Scientist: The target is a RidA family protein from Nocardiaceae: MNIDRRITLPQVRAADRMCGTTPGLRVGPFVYVSGVVGTLDDGSLVAEDAGTQARQALANAIAVVNQLGGSAADVVRTRVYLASMDDVAAVASAHQAVFGDHLPSCGAFVQVAGLYRGARVEIECDAVVIA

The starting binder is a nanobody: QVKLEESGGGLVQAGGSLRLSCAASGSLSSFFYVGWFRQAPGKEREFVADIFIQTGGTYYADSVKGRFTIYRDNYKNTVYLQMNSLKPEDTAVYYCNAVGLNGTQHYWGQGTQVTVSS

Predicted starting complex, target first:
């Protein structure tokens, strides 16, 4: 069996086609999820507050991990981009609800000058799926 | 065909308690989150609490932390919201909300009225 191909999800989002990115890809056990914001299927942000946006962004990111054969338990790293450090406590609480004490990921929370579509939080993640 | 059925609402005096239930028509494992939003007349819907199904991790709005507790029963496919130390400001229609495994599909119950009298 030849398995050294990379698996790339379709560029179904307009931004992916414009930028040359994919929602996610897998090479062997390694899963990489492009940055996502807390949007619904119609592209609108789920809410104005950062905590609710983070909850949705985490759901969107983990859904990509699931499409690539992993689960939240396989996530090893998140990178969290904030529009303002004023939001860090709310976003961290949402992150802790997913990962908590028993599935902690590596992570970084960083303020940036601006985010896609004016979002308050954007999250990318990596997972390692041991099959 | 996902259905969420709320129950347990009603009238209660300030300082009292109620427990809301949200029964799912299928397994809770079909969802990332199950939780509660509420809406008072003339106000926007606001998040209350949820539970991330895979880990059992919980997240609460600041206005309810320490007073409300969310928990689940996987055998009954039901999520509960225990509401203690209720205040008149908690008066609202409470909606069960679930987020499906595709990440973006939200399911909503019909709502159950909670009224807290002073």
């Amino acid at each position: 069996m030849n398995i050294d191909r990379r698996i790339t999800l379709p560029q179904v989002r307009a931004a992916d086609r414009m930028c040359g990115t994919t929602p996610g890809l897998r090479v062997g056990p390694f899963v990489y999820v492009s940055g996502v914001v807390g949007t619904l299927d119609d592209g609108s942000l789920v809410a104005e507050d950062a905590g609710t946006q983070a909850r949705q962004a985490l759901a969107n990111a983990i859904a990509v991990v699931n499409q690539l054969g992993g689960s939240a338990a396989d996530v090893v790293r998140t990178r969290v981009y904030l529009a303002s450090m004023d939001d860090v406590a709310a976003v961290a609480s949402a992150h802790q609800a997913v990962f908590g004490d028993h599935l902690p990921s590596c992570g970084a929370f960083v303020q940036v000058a601006g985010l896609y579509r004016g979002a308050r939080v954007e999250i990318e993640c990596d997972a390692v799926v041991i099959a | 065909q996902v259905k969420l059925e709320e129950s347990g609402g009603g009238l209660v005096q300030a300082g009292g308690s109620l427990r809301l239930s949200c029964a799912a028509s299928g397994s809770l494992s079909s969802f990332f989150y199950v939780g509660w939003f509420r809406q008072a007349p003339g106000k926007e819907r606001e998040f209350v609490a949820d539970i991330f199904i895979q880990t059992g991790g919980t997240y609460y709005a600041d206005s309810v932390k320490g007073r409300f507790t969310i928990y689940r029963d996987n055998y009954k496919n039901t999520v509960y919201l225990q509401m203690n130390s209720l205040k008149p400001e908690d008066t609202a229609v409470y909606y069960c909300n679930a987020v499906g495994l595709n990440g973006t599909q939200h399911y909503w119950g019909q709502g159950t009225q909670v009224t807290v009298s002073s």

Where does it sit?

Colleague: Mostly on target helices, at R55 to N66, around A72, and at S93 to V98, with loop contacts at L40, D41 and H102. Numbering is sequential along each chain, not an antibody scheme. All structures and binding changes here are computed predictions, not laboratory measurements.

Scientist: What does T58A do in the binder's CDR2?

Colleague: Predicted affinity is higher, so this variant becomes the running best. Threonine and alanine both only graze target A97. Elsewhere, binder T55 gains contact with target L103, and binder H106 with target L40, but the local contacts offer no clear explanation.

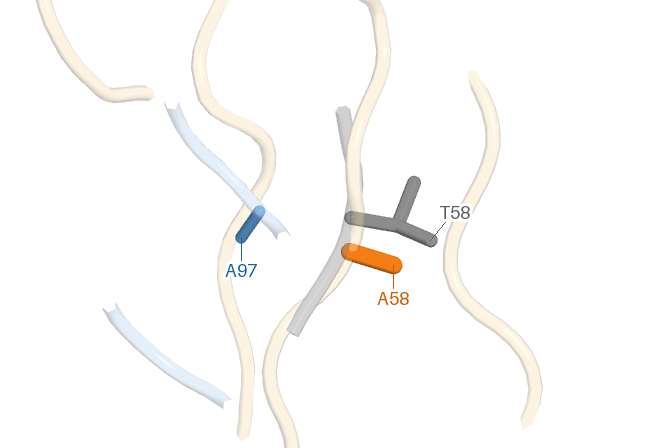
Close-up of T58A near target A97, with the old side chain gray, the new one orange and target residues blue. Only one of the repeated predictions is pictured each time, with dashes for its possible hydrogen bonds; the text goes by what most predictions agree on, which may be fewer bonds.

Scientist: And F52Y, in the same loop?

Colleague: Predicted affinity is much lower, so F52 stays. The phenylalanine rests against target I62, A72 and V98, a hydrophobic patch. The tyrosine variant cannot be placed reliably, so its contacts are unknown. The patch may have neither room nor a partner for the added hydroxyl.

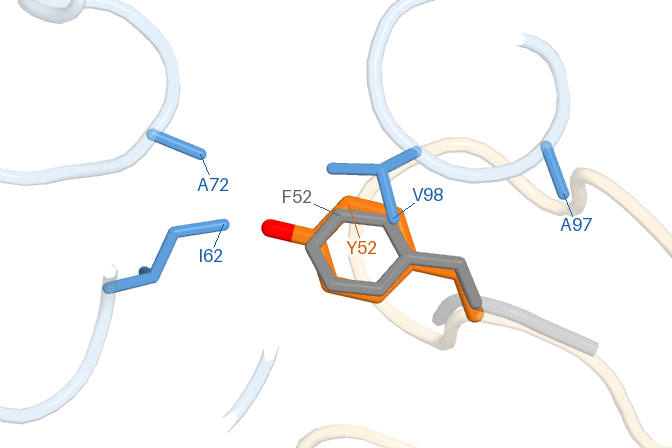
F52Y beside target I62, A72, A97 and V98.

Scientist: What about Q54E, also in CDR2?

Colleague: It gives higher predicted affinity and joins T58A in the running best. The glutamine lies against target A72. Glutamate keeps that contact and adds hydrogen bonds to target S71 and the backbone of A73, while binder H106 loses target L40. A carboxylate is a good acceptor for hydroxyl and backbone NH groups, which plausibly explains the gain.

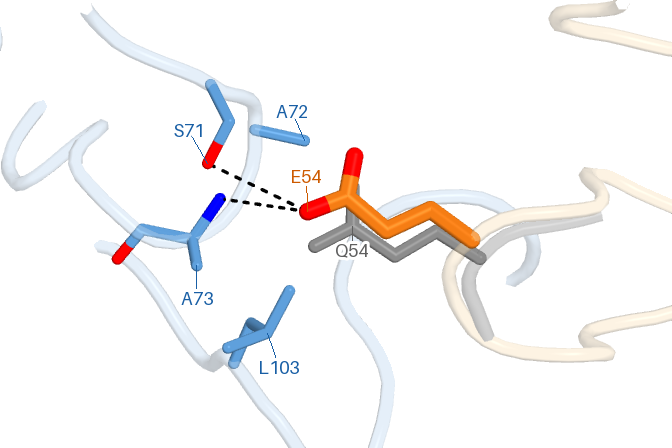
Q54E with target S71, A72, A73 and L103.

Scientist: How does N102M fare in CDR3?

Colleague: Predicted affinity is essentially unchanged, and the substitution is not kept. Either side chain just brushes target A63, although binder H106 regains target L40. With so little contact, a more hydrophobic residue probably has little to bury.

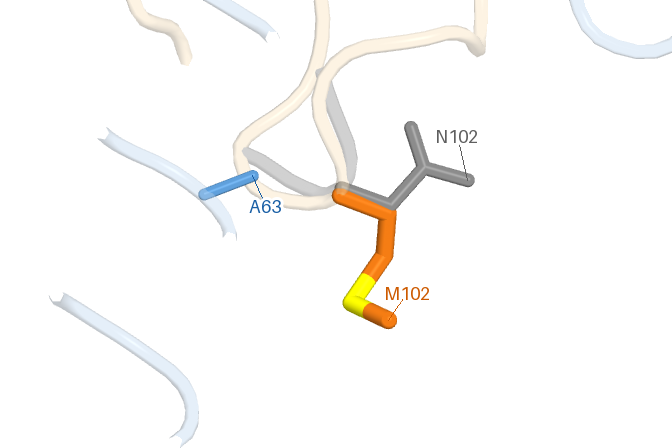
N102M next to target A63.

Scientist: And its neighbor, with G103D?

Colleague: Predicted affinity falls sharply, and glycine stays. Binder G103 hydrogen bonds to target Q56 through its backbone, whereas the aspartate variant has no dependable pose. A backbone this close to the target may leave no space for a side chain, or the loop may need glycine's flexibility.

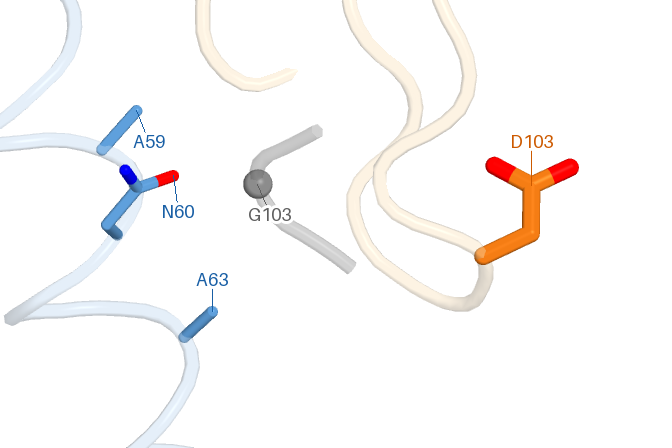
G103D laid onto the earlier design's pose, with target A59, N60 and A63.

Scientist: What happens with D50W in CDR2?

Colleague: The result is far lower predicted affinity, so it is dropped. Binder D50 sits against target R55 and forms a salt bridge with it. With tryptophan, the complex is too uncertain to read. Removing the arginine's charge partner and adding a bulky ring could each be responsible.

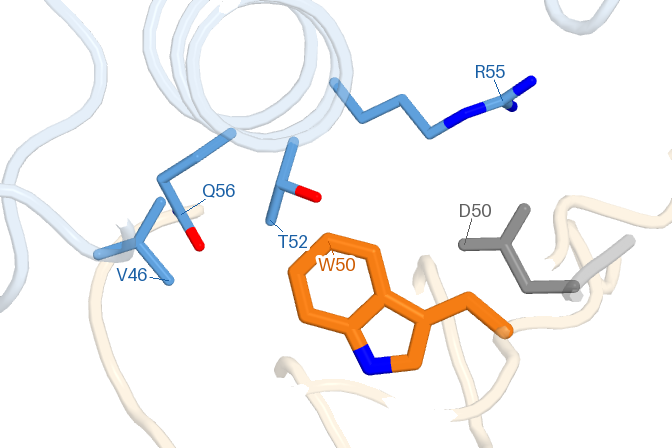
D50W among target V46, T52, R55 and Q56.

Scientist: How about G103I in CDR3?

Colleague: Again predicted affinity is much lower, and the running best stands. No reliable pose emerges to show whether glycine's backbone bond to target Q56 survives. Since a hydrophobic side chain fares as poorly as a charged one, I suspect space or backbone shape matters more than polarity.

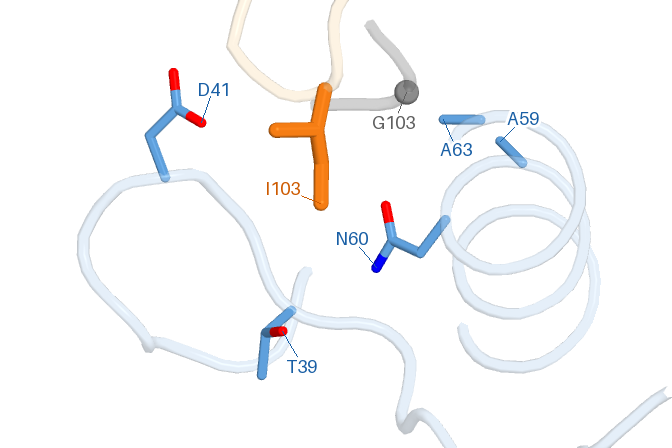
G103I laid onto the earlier design's pose, with target T39, D41, A59, N60 and A63.

Scientist: What does F52L give?

Colleague: A large drop in predicted affinity, so it is set aside. Leucine is hydrophobic, but this variant's placement is uncertain too. It may lack the reach and flat face that let phenylalanine span target I62, A72 and V98.

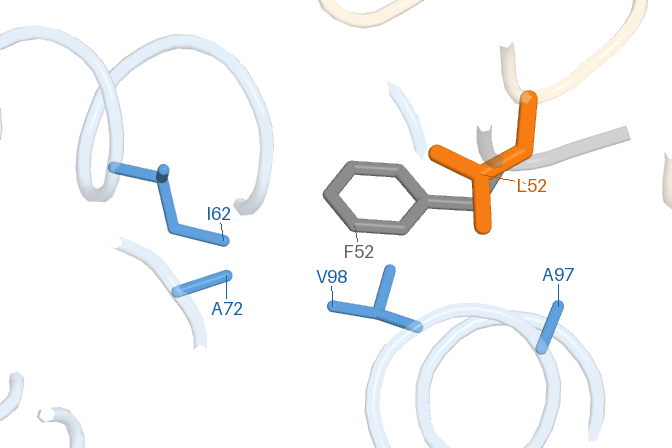
F52L near target I62, A72, A97 and V98.

Scientist: And F52H?

Colleague: Predicted affinity is lower, though less severely, and phenylalanine remains. Histidine keeps contact with target V98 and hydrogen bonds to its backbone, but leaves I62 and A72. Binder F32 trades target A63 and N66 for L58, and binder Y33 loses target A59. Together, these variants suggest that the patch prefers a nonpolar ring of phenylalanine's size.

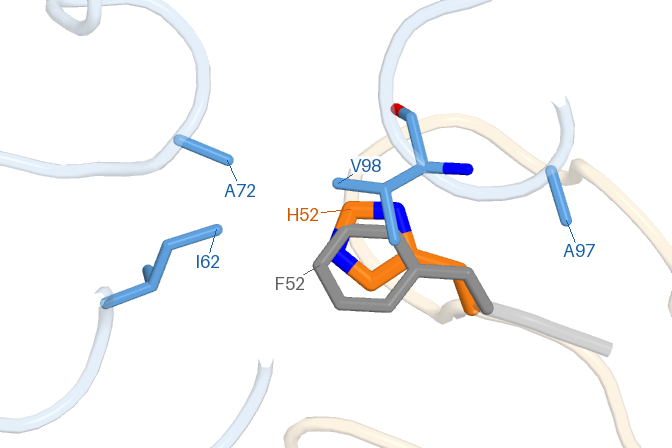
F52H with target I62, A72, A97 and V98.

Scientist: What comes of T104V in CDR3?

Colleague: It lowers predicted affinity and is not carried forward. Valine has nearly threonine's shape and still touches target L40 and D41, but it cannot make the hydrogen bond to D41. Binder H106 picks up target L40, apparently without compensating. That points to the hydroxyl as the useful feature.

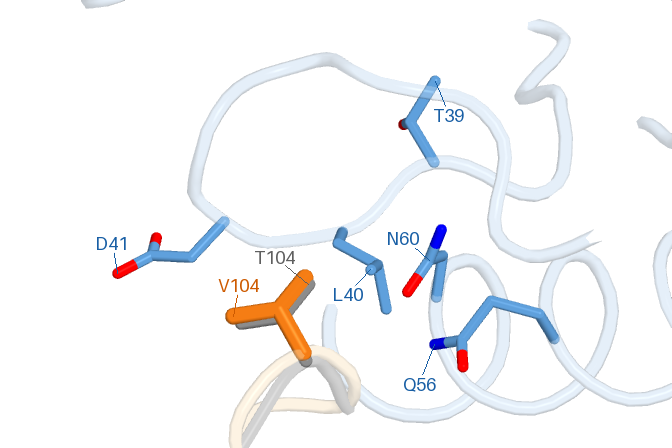
T104V with target T39, L40, D41, Q56 and N60.

Scientist: What about Y33W in CDR1?

Colleague: Predicted affinity is higher, making T58A/Q54E/Y33W the running best. Tyrosine hydrogen bonds to the backbone of target R55 and lies against R55, A59 and V98. Tryptophan keeps the bond and exchanges A59 for A97, while binder Y59 loses target G51. The larger ring may fill the space between the helices better while still offering a donor.

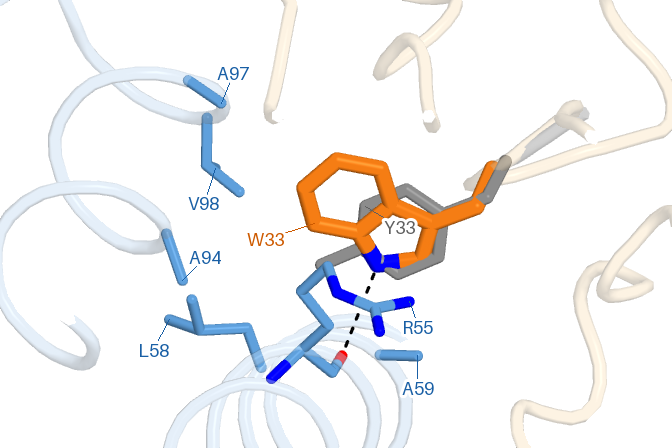
Y33W among target R55, L58, A59, A94, A97 and V98.

Scientist: And W33F from there?

Colleague: Predicted affinity drops steeply, so tryptophan stays. Phenylalanine touches target R55, A59 and V98, as tyrosine does, but has no donor for the R55 backbone. Binder T55 also loses packing against target V98, and binder Y59 a hydrogen bond to the backbone of target A90. The position seems to need both a ring and a donor.

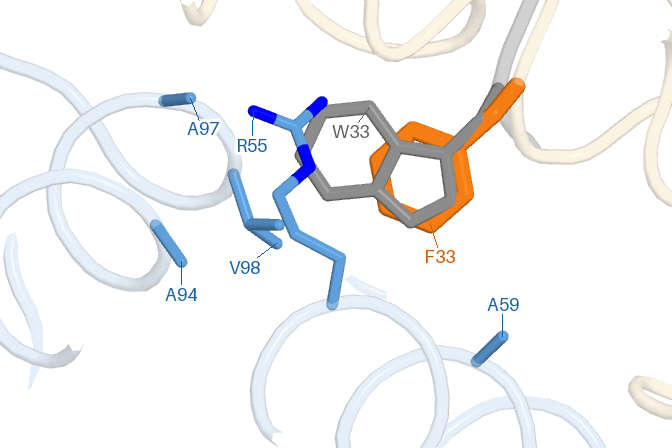
W33F beside target R55, A59, A94, A97 and V98.

Scientist: What does A58T do, restoring the original CDR2 residue?

Colleague: Predicted affinity is higher, and the running best becomes Q54E/Y33W. Alanine grazes target A97, and threonine adds only a faint touch of Q96. Elsewhere, binder W33 gains target L58 and A94, and framework F37 gains target T52. Binder F47 and Y59 lose target R55, and Y59 loses its bond to target A90. Both directions of this swap are favored in different backgrounds, so the effect may reflect context or variability in the predictions.

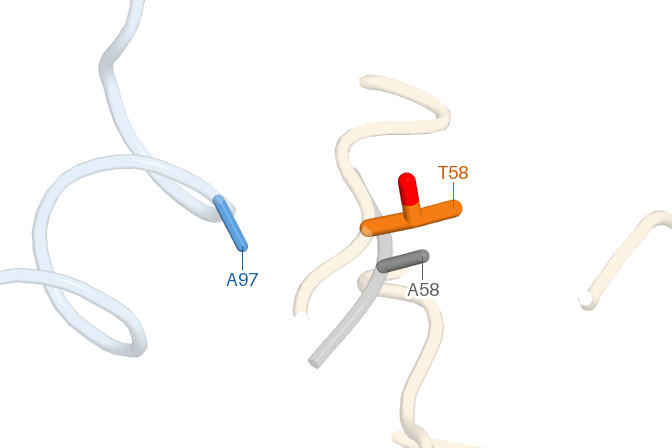
A58T next to target A97.

Scientist: How does T55R in CDR2 turn out?

Colleague: With lower predicted affinity, so threonine is retained. Binder T55 hydrogen bonds to the backbones of target A97 and V98, and through its own backbone to target H102. The arginine makes none of these bonds and lies against target L103. Binder F32 shifts from target A63 and N66 to L58 and V98, while binder F52 gains target A97 and binder W33 loses target A94. A short polar side chain probably suits this helix end better.

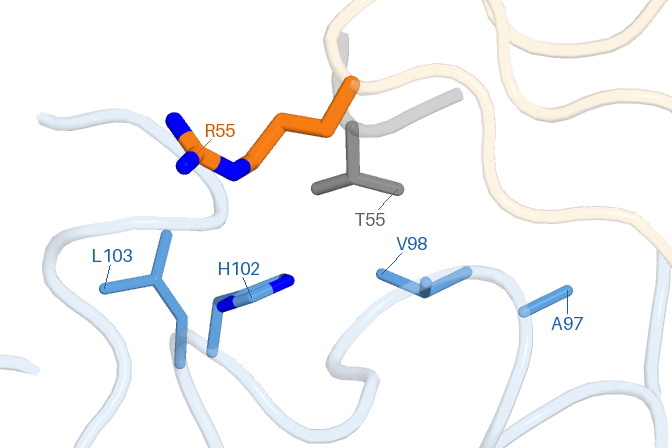
T55R with target A97, V98, H102 and L103.

Scientist: And G103Y in CDR3?

Colleague: Predicted affinity is far lower, leaving the running best as it is. Glycine's backbone bond to target Q56 disappears, and the tyrosine rests on target Q67 instead. Binder F32 loses target A59, and binder W33 loses target L58 and its bond to R55. Binder T55 and Y59 do gain target L103 and G51, respectively. The binder appears displaced, which fits the idea that this position has no room for these side chains.

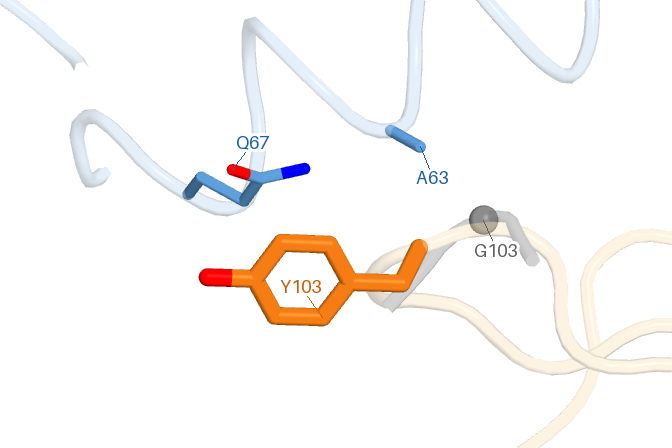
G103Y with the old binder laid onto the new pose, showing target A63 and Q67.

Scientist: Which design is best overall?

Colleague: Q54E/Y33W, with a confidently modelled interface and much higher predicted affinity than the start. Its sequence is: QVKLEESGGGLVQAGGSLRLSCAASGSLSSFFWVGWFRQAPGKEREFVADIFIETGGTYYADSVKGRFTIYRDNYKNTVYLQMNSLKPEDTAVYYCNAVGLNGTQHYWGQGTQVTVSS

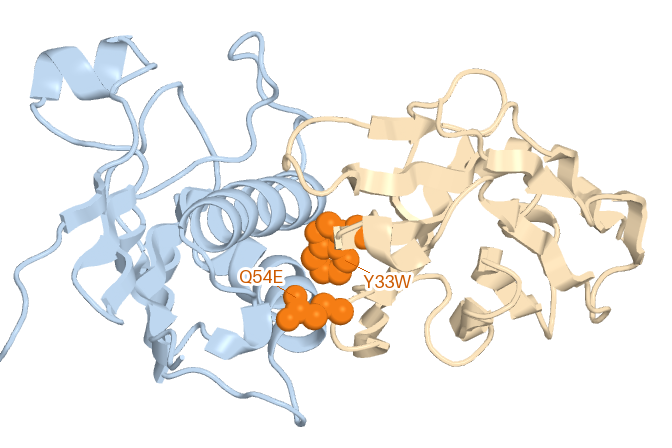
The whole final complex, with the target pale blue, the binder pale orange and the side chains that differ from the start as orange spheres.

Scientist: So what does this target want from a binder?

Colleague: The predictions favor aromatic rings on its hydrophobic helix faces, supported by well-placed polar groups. Binder F52 covers target I62, A72 and V98, and binder W33 lies between the helices while bonding to the backbone of target R55. That arginine also pairs with binder D50 and hydrogen bonds to binder N97. Binder F32 and Y59 add aromatic contacts, though neither is varied here.

Around that core, they favor glutamate at binder position 54 for target S71 and A73, threonines at 55 and 104 for their hydrogen bonds, and glycine at 103 against target Q56. Binder positions 58 and 102 make little contact and show no consistent preference. They argue against replacing the binder's F52 or G103, putting a bulky ring in place of D50, lengthening T55 to arginine, or removing the donor at 33 or 104.